Target, a DUF4880 domain-containing protein from Pseudomonadota: MTGSGQDNGAGEGAQNTPKDDAVWQIALDWVMRQHEQPLDADGVADLRTWLDAASAHREAYEQALQVWRLTGAKPSSAD

Starting antibody Fv: VH: QVQLVQSGAEVKKPGASVKVSCKASGYTFTDAYMHWVRQAPGQGLEWMGYIAPKYGPAKYNEKFRGKATMTSDTSASTAYMELSSLRSDDTAVYYCARNEEINMAMDYWGQGTTVTVSS VL: DIVMTQSPSTLSASVGDRVTITCKASQDVKKFLAWYQQKPGKAPKLLISDASKLQSGVPSRFSGSGSGTEFTLTISSLQPDDFATYFCQQVLKDPLTFGQGTKLEIK

Backbone model:
Amino acid sequence: MTGSGQDNGAGEGAQNTPKDDAVWQIALDWVMRQHEQPLDADGVADLRTWLDAASAHREAYEQALQVWRLTGAKPSSAD
Amino acid sequence: QVQLVQSGAEVKKPGASVKVSCKASGYTFTDAYMHWVRQAPGQGLEWMGYIAPKYGPAKYNEKFRGKATMTSDTSASTAYMELSSLRSDDTAVYYCARNEEINMAMDYWGQGTTVTVSS
Amino acid sequence: DIVMTQSPSTLSASVGDRVTITCKASQDVKKFLAWYQQKPGKAPKLLISDASKLQSGVPSRFSGSGSGTEFTLTISSLQPDDFATYFCQQVLKDPLTFGQGTKLEIK
């Protein structure tokens, strides 16, 4: 009977602007999409366009990748 | 040093099938896509499709849907392409090639596997 | 499908010449264009990605330019090792189509 998940509220500099939250969510969405299904060429081009638009986007994407590696897919039993 | 090593040449009769292998080394197999490209004798390059080895289904050039089946074995770091119902115009060199992470250009190629279909 | 058309189909040139190969896309492919070199009996080798980004280990006499629908591969001073067939490929949209190739013959 493991209880509910816990949000530690950890994180240095947890103060985010609304724009930073949006960028973070977009980065997470990209990483989750890549995990569920490989991007086709259109998808890769779209991701590259977004990454090239701002350094903050590349930084968020790299952070989202690291978060996914640390918390990502548990081995799912088949199904 | 990324290396892709393909299985040897095959000679087949019309109607048979063939399965070409591509063994990868020098990188994490599940971090890259594996493409298949064909080259008929004296002709140019045709992109056939790709597979992402870990979780994705293969994606095919529509021209080869139903002709080619692309699979992989992550534990062996090996990609496969099976060609079914072979005809003489399937005679070609078949290459595997990978793309690096978020760039669909194919930076490393296998040596090619010649498939000859003759009656 | 995006059609990639190369010109010329065959090019004869002498060592030391500057040569230019052109690739035209039937649709805007932005910068998502690669160039490959293929020598007889060998696999293709990536020379350039993103229209102009030279791959590691490729001699600096190779350069690429263009965006959108028209692209060029330039060899500034042709060497004997450059005898090969050259292919462009758009990598914006599936199917990832190649040009028909340009055979460079050294005279």

The site ran from Q34 to D52, two helical stretches joined by the loop Q37 to D40, and also took in Y61. Target residues carry no prefix, while H: and L: mark the binder's heavy and light chains, each numbered sequentially. All structures and binding outcomes here were computed, and only experiments could confirm them. The starting Fv was the first incumbent, the best design so far, on which each new design was built and against which it was judged.

Design 1 carried H:Y50D + L:V91P. H:Y50, in CDR-H2, had hydrogen-bonded to the L39 backbone, and L:V91, in CDR-L3, had grazed A41. This was a much poorer predicted binder, with no reliable placement on the target. An aspartate near D40 may have been repelled, or proline may have distorted CDR-L3.

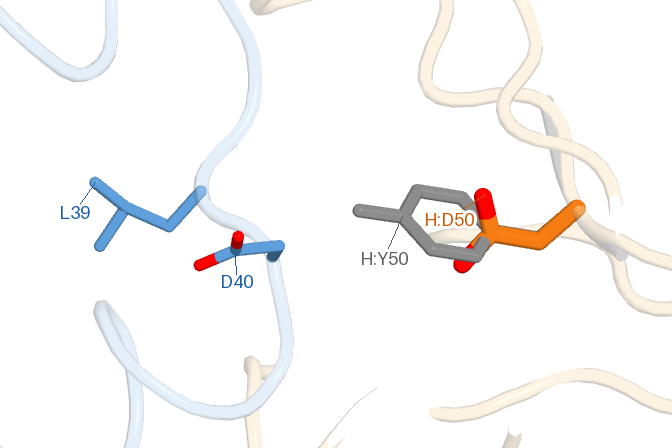
H:Y50D laid onto the incumbent's pose near L39 and D40, with the old side chain gray, the new one orange and target residues blue. The close-ups each come from a single predicted structure, whose polar contacts are dashed; the text goes by what most predictions agree on, which may be fewer bonds.

Design 2 combined H:Y33I + H:M104W. H:Y33, in CDR-H1, had rested on P38 and L39 and hydrogen-bonded to the L39 backbone; H:M104, in CDR-H3, had covered A41 and V44. Predicted binding was far poorer, and the pose was uncertain. Isoleucine lacks tyrosine's ring and hydroxyl, and tryptophan may have been too bulky to replace a flexible methionine.

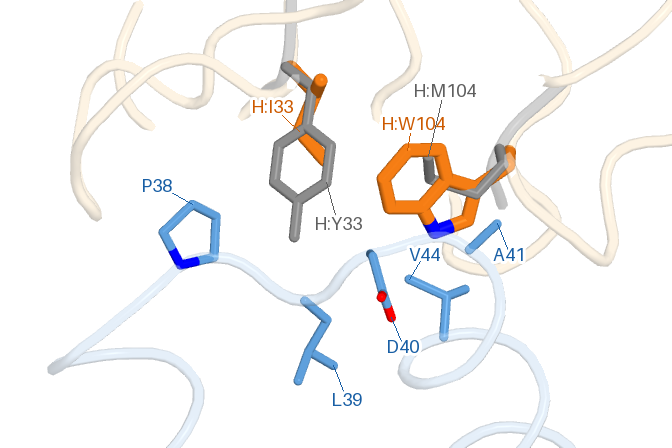
H:Y33I + H:M104W laid onto the incumbent's pose, with P38, L39, A41 and V44.

Design 3 was H:N103L + L:V91D. Both old residues had made only glancing contact, H:N103 in CDR-H3 with V44 and R48, and L:V91 with A41. The pair made a poorer predicted binder. No dependable pose emerged, though putting a charge beside the nonpolar A41 was one plausible cost.

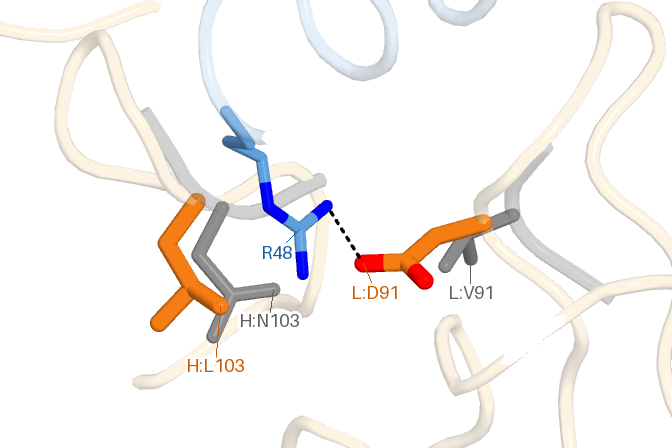
H:N103L + L:V91D, shown with R48.

Design 4 introduced H:I102L + L:L92N. H:I102, in CDR-H3, had lain against L47 and R48, and the backbone of L:L92, in CDR-L3, had hydrogen-bonded to that of D42. It was a better predicted binder and became the incumbent. H:L102 made a backbone hydrogen bond to R48, while L:N92 only brushed A41, D42 and A45. Elsewhere, H:Y55 and L:D94 gained hydrogen bonds to the backbones of Q34 and A41, respectively. The interface may have settled more snugly, but neither mutation could be credited alone.

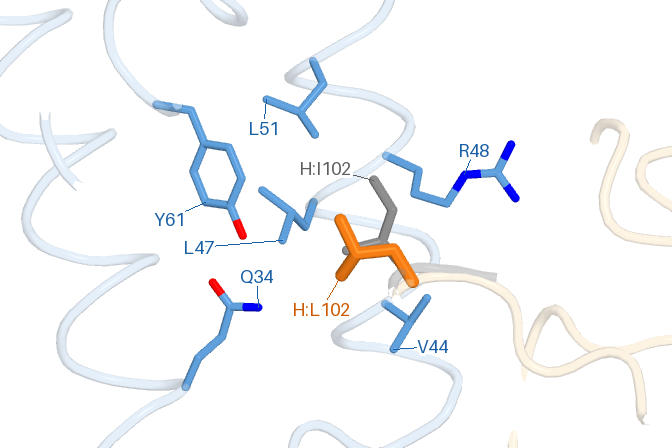
H:I102L among V44, L47, R48, L51 and Y61.

Design 5 paired H:Y33I + H:Y55N. H:Y33 had held P38 and L39, while H:Y55, in CDR-H2, had lain across H35, E36 and P38 and hydrogen-bonded to the Q34 and H35 backbones. The result was a poorer predicted binder. H:I33 scarcely reached P38 and L39, H:N55 only skimmed Q37, and L:K93 and L:D94 lost contacts with D42 and A41. Although H:Y50 now leaned on D40, the smaller side chains probably left the loop underpacked.

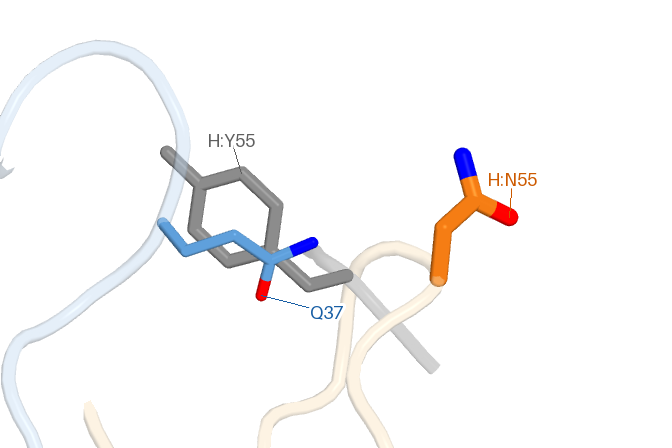
H:Y55N beside Q37, with the old binder laid onto the new pose.

Design 6 put H:Y50M + H:A52G into CDR-H2. In the incumbent, H:Y50 had only brushed L39 and D40, and H:A52 had sat against P38. Binding was predicted to be poorer. H:M50 remained a marginal contact, and H:G52 hardly met P38. H:K59 gained packing with D40 and H:L102 with Y61, but H:Y33 stopped packing against L39 and H:Y55 lost its backbone hydrogen bonds. Removing the ring or the methyl may have loosened the neighboring tyrosines.

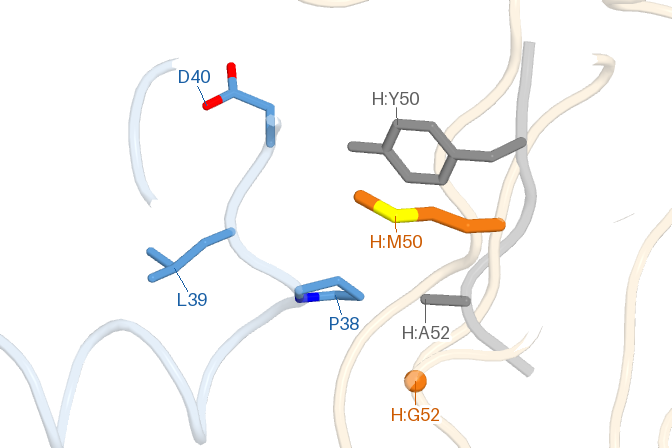
H:Y50M + H:A52G next to P38, L39 and D40.

Design 7 carried L:D50Y + L:V91W. L:D50, in CDR-L2, had formed a salt bridge with R48, and L:V91 had lightly touched A41. A far poorer predicted binder resulted, without a trustworthy pose. Losing the charge pair and crowding CDR-L3 with tryptophan were both possible causes.

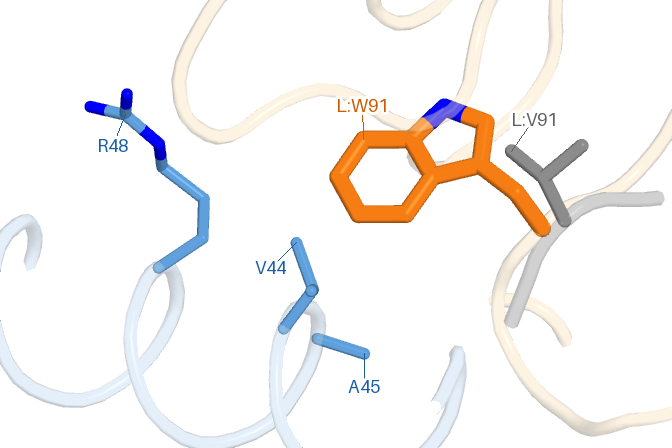
L:V91W with V44, A45 and R48.

Design 8 was L:F32K + L:D94I. L:F32, in CDR-L1, had pressed against A45 and R48; L:D94, in CDR-L3, had hydrogen-bonded to the A41 backbone while sitting near the like-charged D40. Predicted binding was much poorer, and the Fv could not be placed with confidence. Any relief of repulsion at D40 was presumably outweighed by a lysine facing R48 or by the loss of the old contacts.

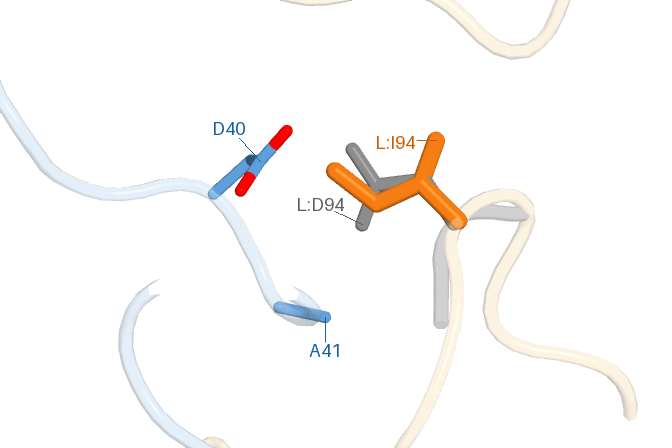
L:D94I laid onto the incumbent's pose near D40 and A41.

Design 9 combined H:A52L + L:D94R, replacing the alanine on P38 and the aspartate bonded to A41. It came out as a poorer predicted binder. H:L52 still met P38, L:R94 formed a salt bridge with D42, and H:Y50 bonded to the A41 backbone. However, the pose shifted, taking H:Y33 off P38 and breaking the bonds from H:Y55 to Q34 and H35. The new contacts apparently did not repay that disruption.

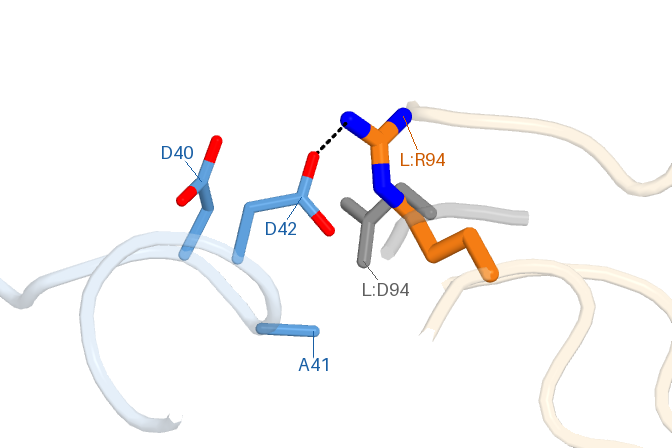
L:D94R with D40, A41 and D42.

Design 10 made the single mutation L:D50W, at the salt-bridge partner of R48. This was a much poorer predicted binder, and no clear pose was found. The loss belonged to this position, although the missing charge could not be separated from the added bulk.

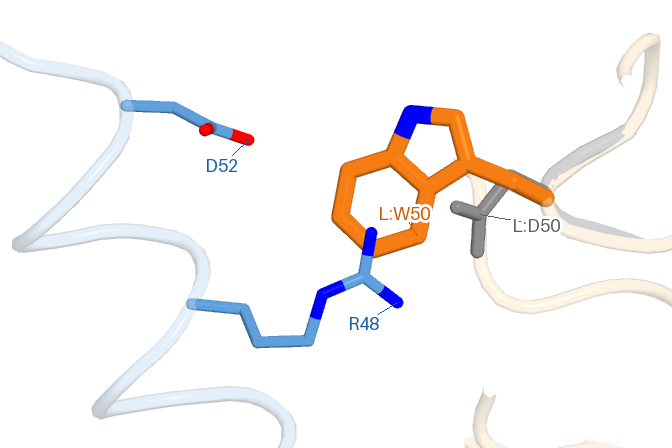
L:D50W laid onto the incumbent's pose near R48 and D52.

Design 11 introduced H:L102I + L:V91I. H:L102 had made its backbone hydrogen bond to R48, and L:V91 had just reached A41. The two gave a far poorer predicted binder with no settled pose. Since the starting design had accommodated H:I102, suspicion fell on limited room at L:91, but that mutation was never tested alone.

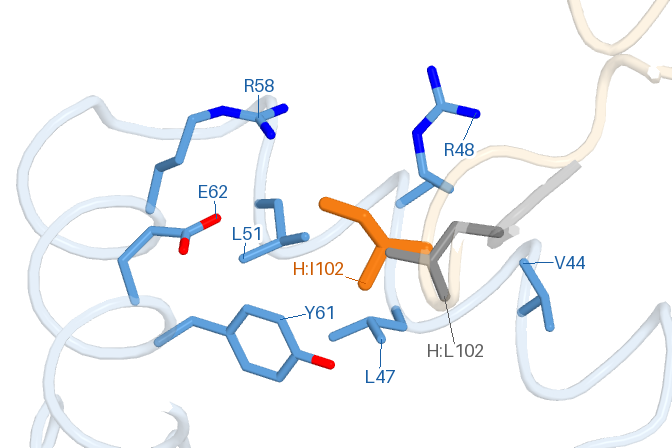
H:L102I among V44, L47, R48, L51 and Y61.

Design 12 was H:Y55F, removing the hydroxyl from a tyrosine that had bonded to the Q34 and H35 backbones and covered H35, E36 and P38. A better predicted binder resulted, and it took over as incumbent. H:F55 lay along H35, E36, Q37 and P38, while H:L102 gained packing with Y61 and L:N92 a backbone-to-backbone hydrogen bond with D42. Without a hydroxyl to satisfy, the ring may have been freer to fit the surface.

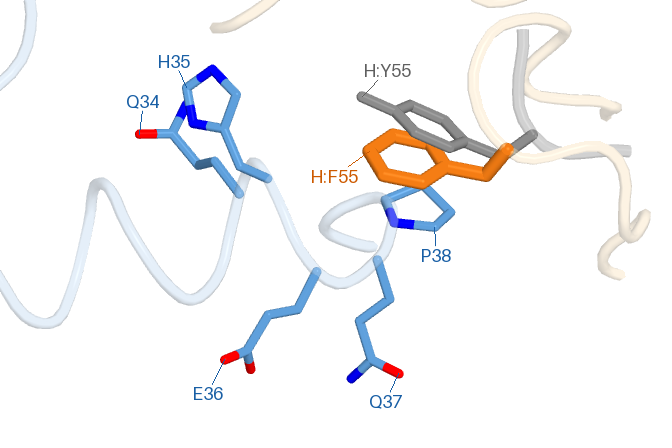
H:Y55F beside Q34, H35, E36, Q37 and P38.

Design 13 paired H:T30S + L:F32M. H:T30, in CDR-H1, had made no lasting contact, whereas L:F32 had rested on A45 and R48. Binding was predicted to be much poorer. H:S30 stayed clear of the target and L:M32 kept the same partners, but L:K31 left R48 and lost its salt bridge with D52, and H:L102 came off Y61. The rigid ring may have positioned its neighbors, though the contacts hardly explained so large a drop.

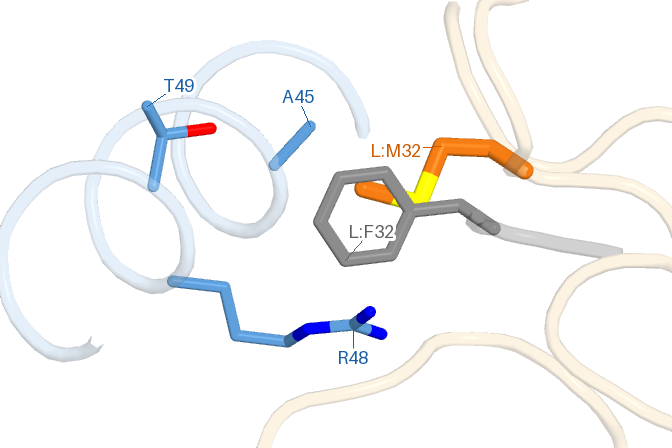
L:F32M with A45, R48 and T49.

Design 14 carried H:Y33F + H:L102V. H:Y33 had covered P38 and L39 and bonded to the L39 backbone; H:L102 had nestled against L47, R48 and Y61, with a backbone bond to R48. It was a far poorer predicted binder, lacking a reliable pose. This hydroxyl may have mattered more than the one at H:55, or valine may have been too short.

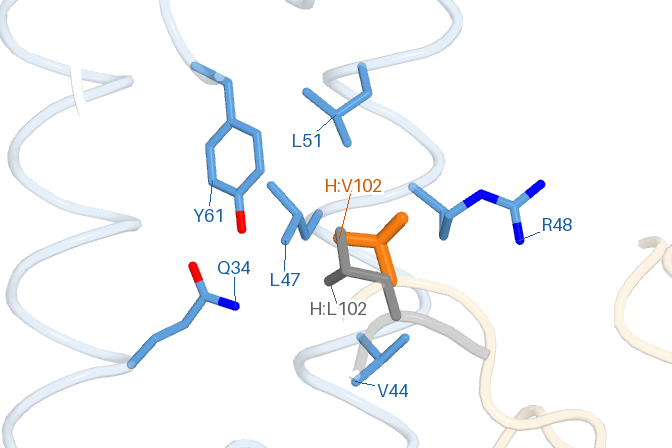
H:L102V near L47, R48, L51 and Y61.

Design 15 combined H:L102M + L:D94L, replacing that same leucine and the aspartate bonded to the A41 backbone. Predicted binding was much poorer, and the placement was unresolved. A leucine side chain at L:94 cannot hydrogen-bond, and the more flexible methionine may have fitted less well, so either could have contributed.

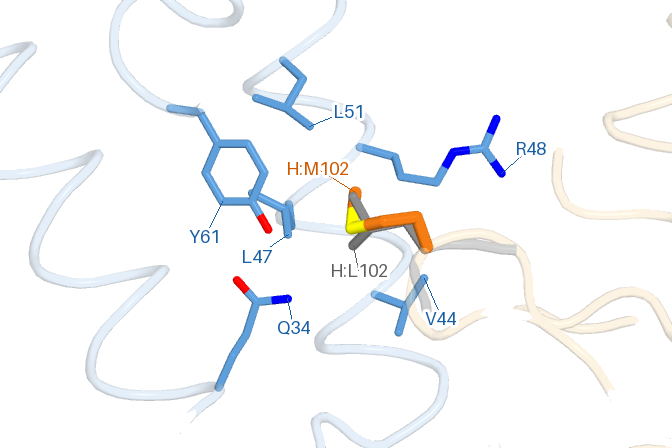
H:L102M near V44, L47, R48 and Y61.

Design 16 was H:Y33S + L:N92D. H:Y33 had gripped P38 and L39, and L:N92 had bonded backbone to backbone with D42. The outcome was a far poorer predicted binder with no convincing pose. Serine probably gave up the packing on the loop, while aspartate would have brought a like charge toward D42.

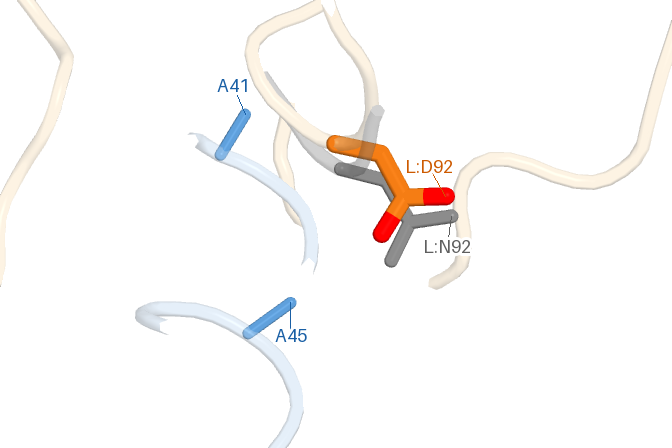
L:N92D with A41 and A45.

Design 17 introduced H:P57K + L:N92K. H:P57, in CDR-H2, had no consistent target contact, and L:N92 had its backbone bond to D42. This pair produced a better predicted binder, the new incumbent. H:K57 lay against P38, and L:K92 kept the backbone bond while adding a salt bridge with D42 and packing against A45. L:K30 lost a salt bridge with D46. Lysine's long nonpolar stem and positive tip plausibly suited this acidic stretch, though each mutation's share was unknown.

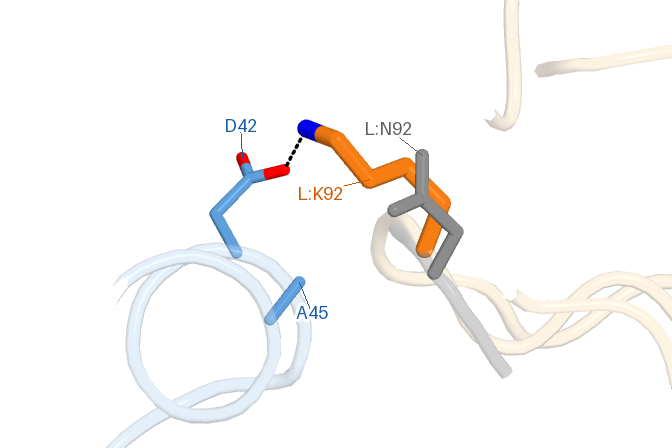
L:N92K beside D42 and A45.

Design 18 paired H:L102D + L:K31S. H:L102 had leaned on R48 and bonded to it through the backbone; L:K31, in CDR-L1, had formed a salt bridge with D52 while lying near the positive R48. It proved a much poorer predicted binder. H:D102 kept the R48 contacts, but L:S31 no longer engaged the target. The lost salt bridge, or a carboxylate near L47 and L51, were likely costs.

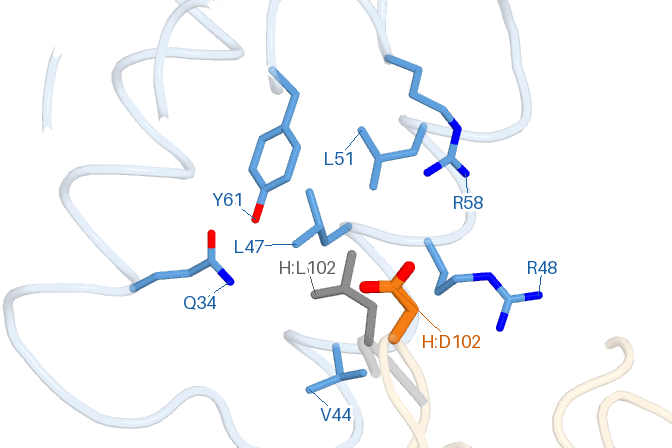
H:L102D among L47, R48, L51 and Y61.

The best overall was design 17, carrying H:Y55F + H:P57K + H:I102L + L:L92K relative to the start. It was a far better predicted binder than the starting Fv, with an interface modelled at moderate confidence.

Final sequence: VH: QVQLVQSGAEVKKPGASVKVSCKASGYTFTDAYMHWVRQAPGQGLEWMGYIAPKFGKAKYNEKFRGKATMTSDTSASTAYMELSSLRSDDTAVYYCARNEELNMAMDYWGQGTTVTVSS VL: DIVMTQSPSTLSASVGDRVTITCKASQDVKKFLAWYQQKPGKAPKLLISDASKLQSGVPSRFSGSGSGTEFTLTISSLQPDDFATYFCQQVKKDPLTFGQGTKLEIK

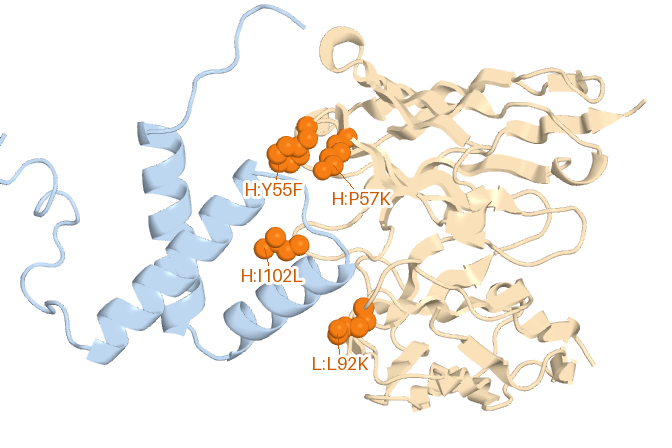
The final complex, with the target pale blue, the binder pale orange and side chains that differ from the start as orange spheres.

Around P38, the predictions favored aromatic cover: tyrosines at H:33 and H:50 bonding to the L39 backbone, phenylalanine over tyrosine at H:55, and a small alanine at H:52, joined by H:K57 on P38 and H:K54 bonding to H35. Along the helix from A41 to R48, they favored nonpolar side chains, namely H:L102, H:M104 and the ring of L:F32. Opposite charges completed the fit, with L:D50 facing R48, L:K31 facing D52, L:K92 facing D42 and H:K59 facing D40. L:D94 was best kept for its bond to A41, despite the nearby D40.

The predictions disfavored bulky aromatics at L:50, every tested replacement of H:Y33 or L:V91, and new aspartates at H:50, H:102 or L:92. Most of these preferences rested on paired mutations, so the firmest were those tested singly: phenylalanine over tyrosine at H:55, and aspartate over tryptophan at L:50.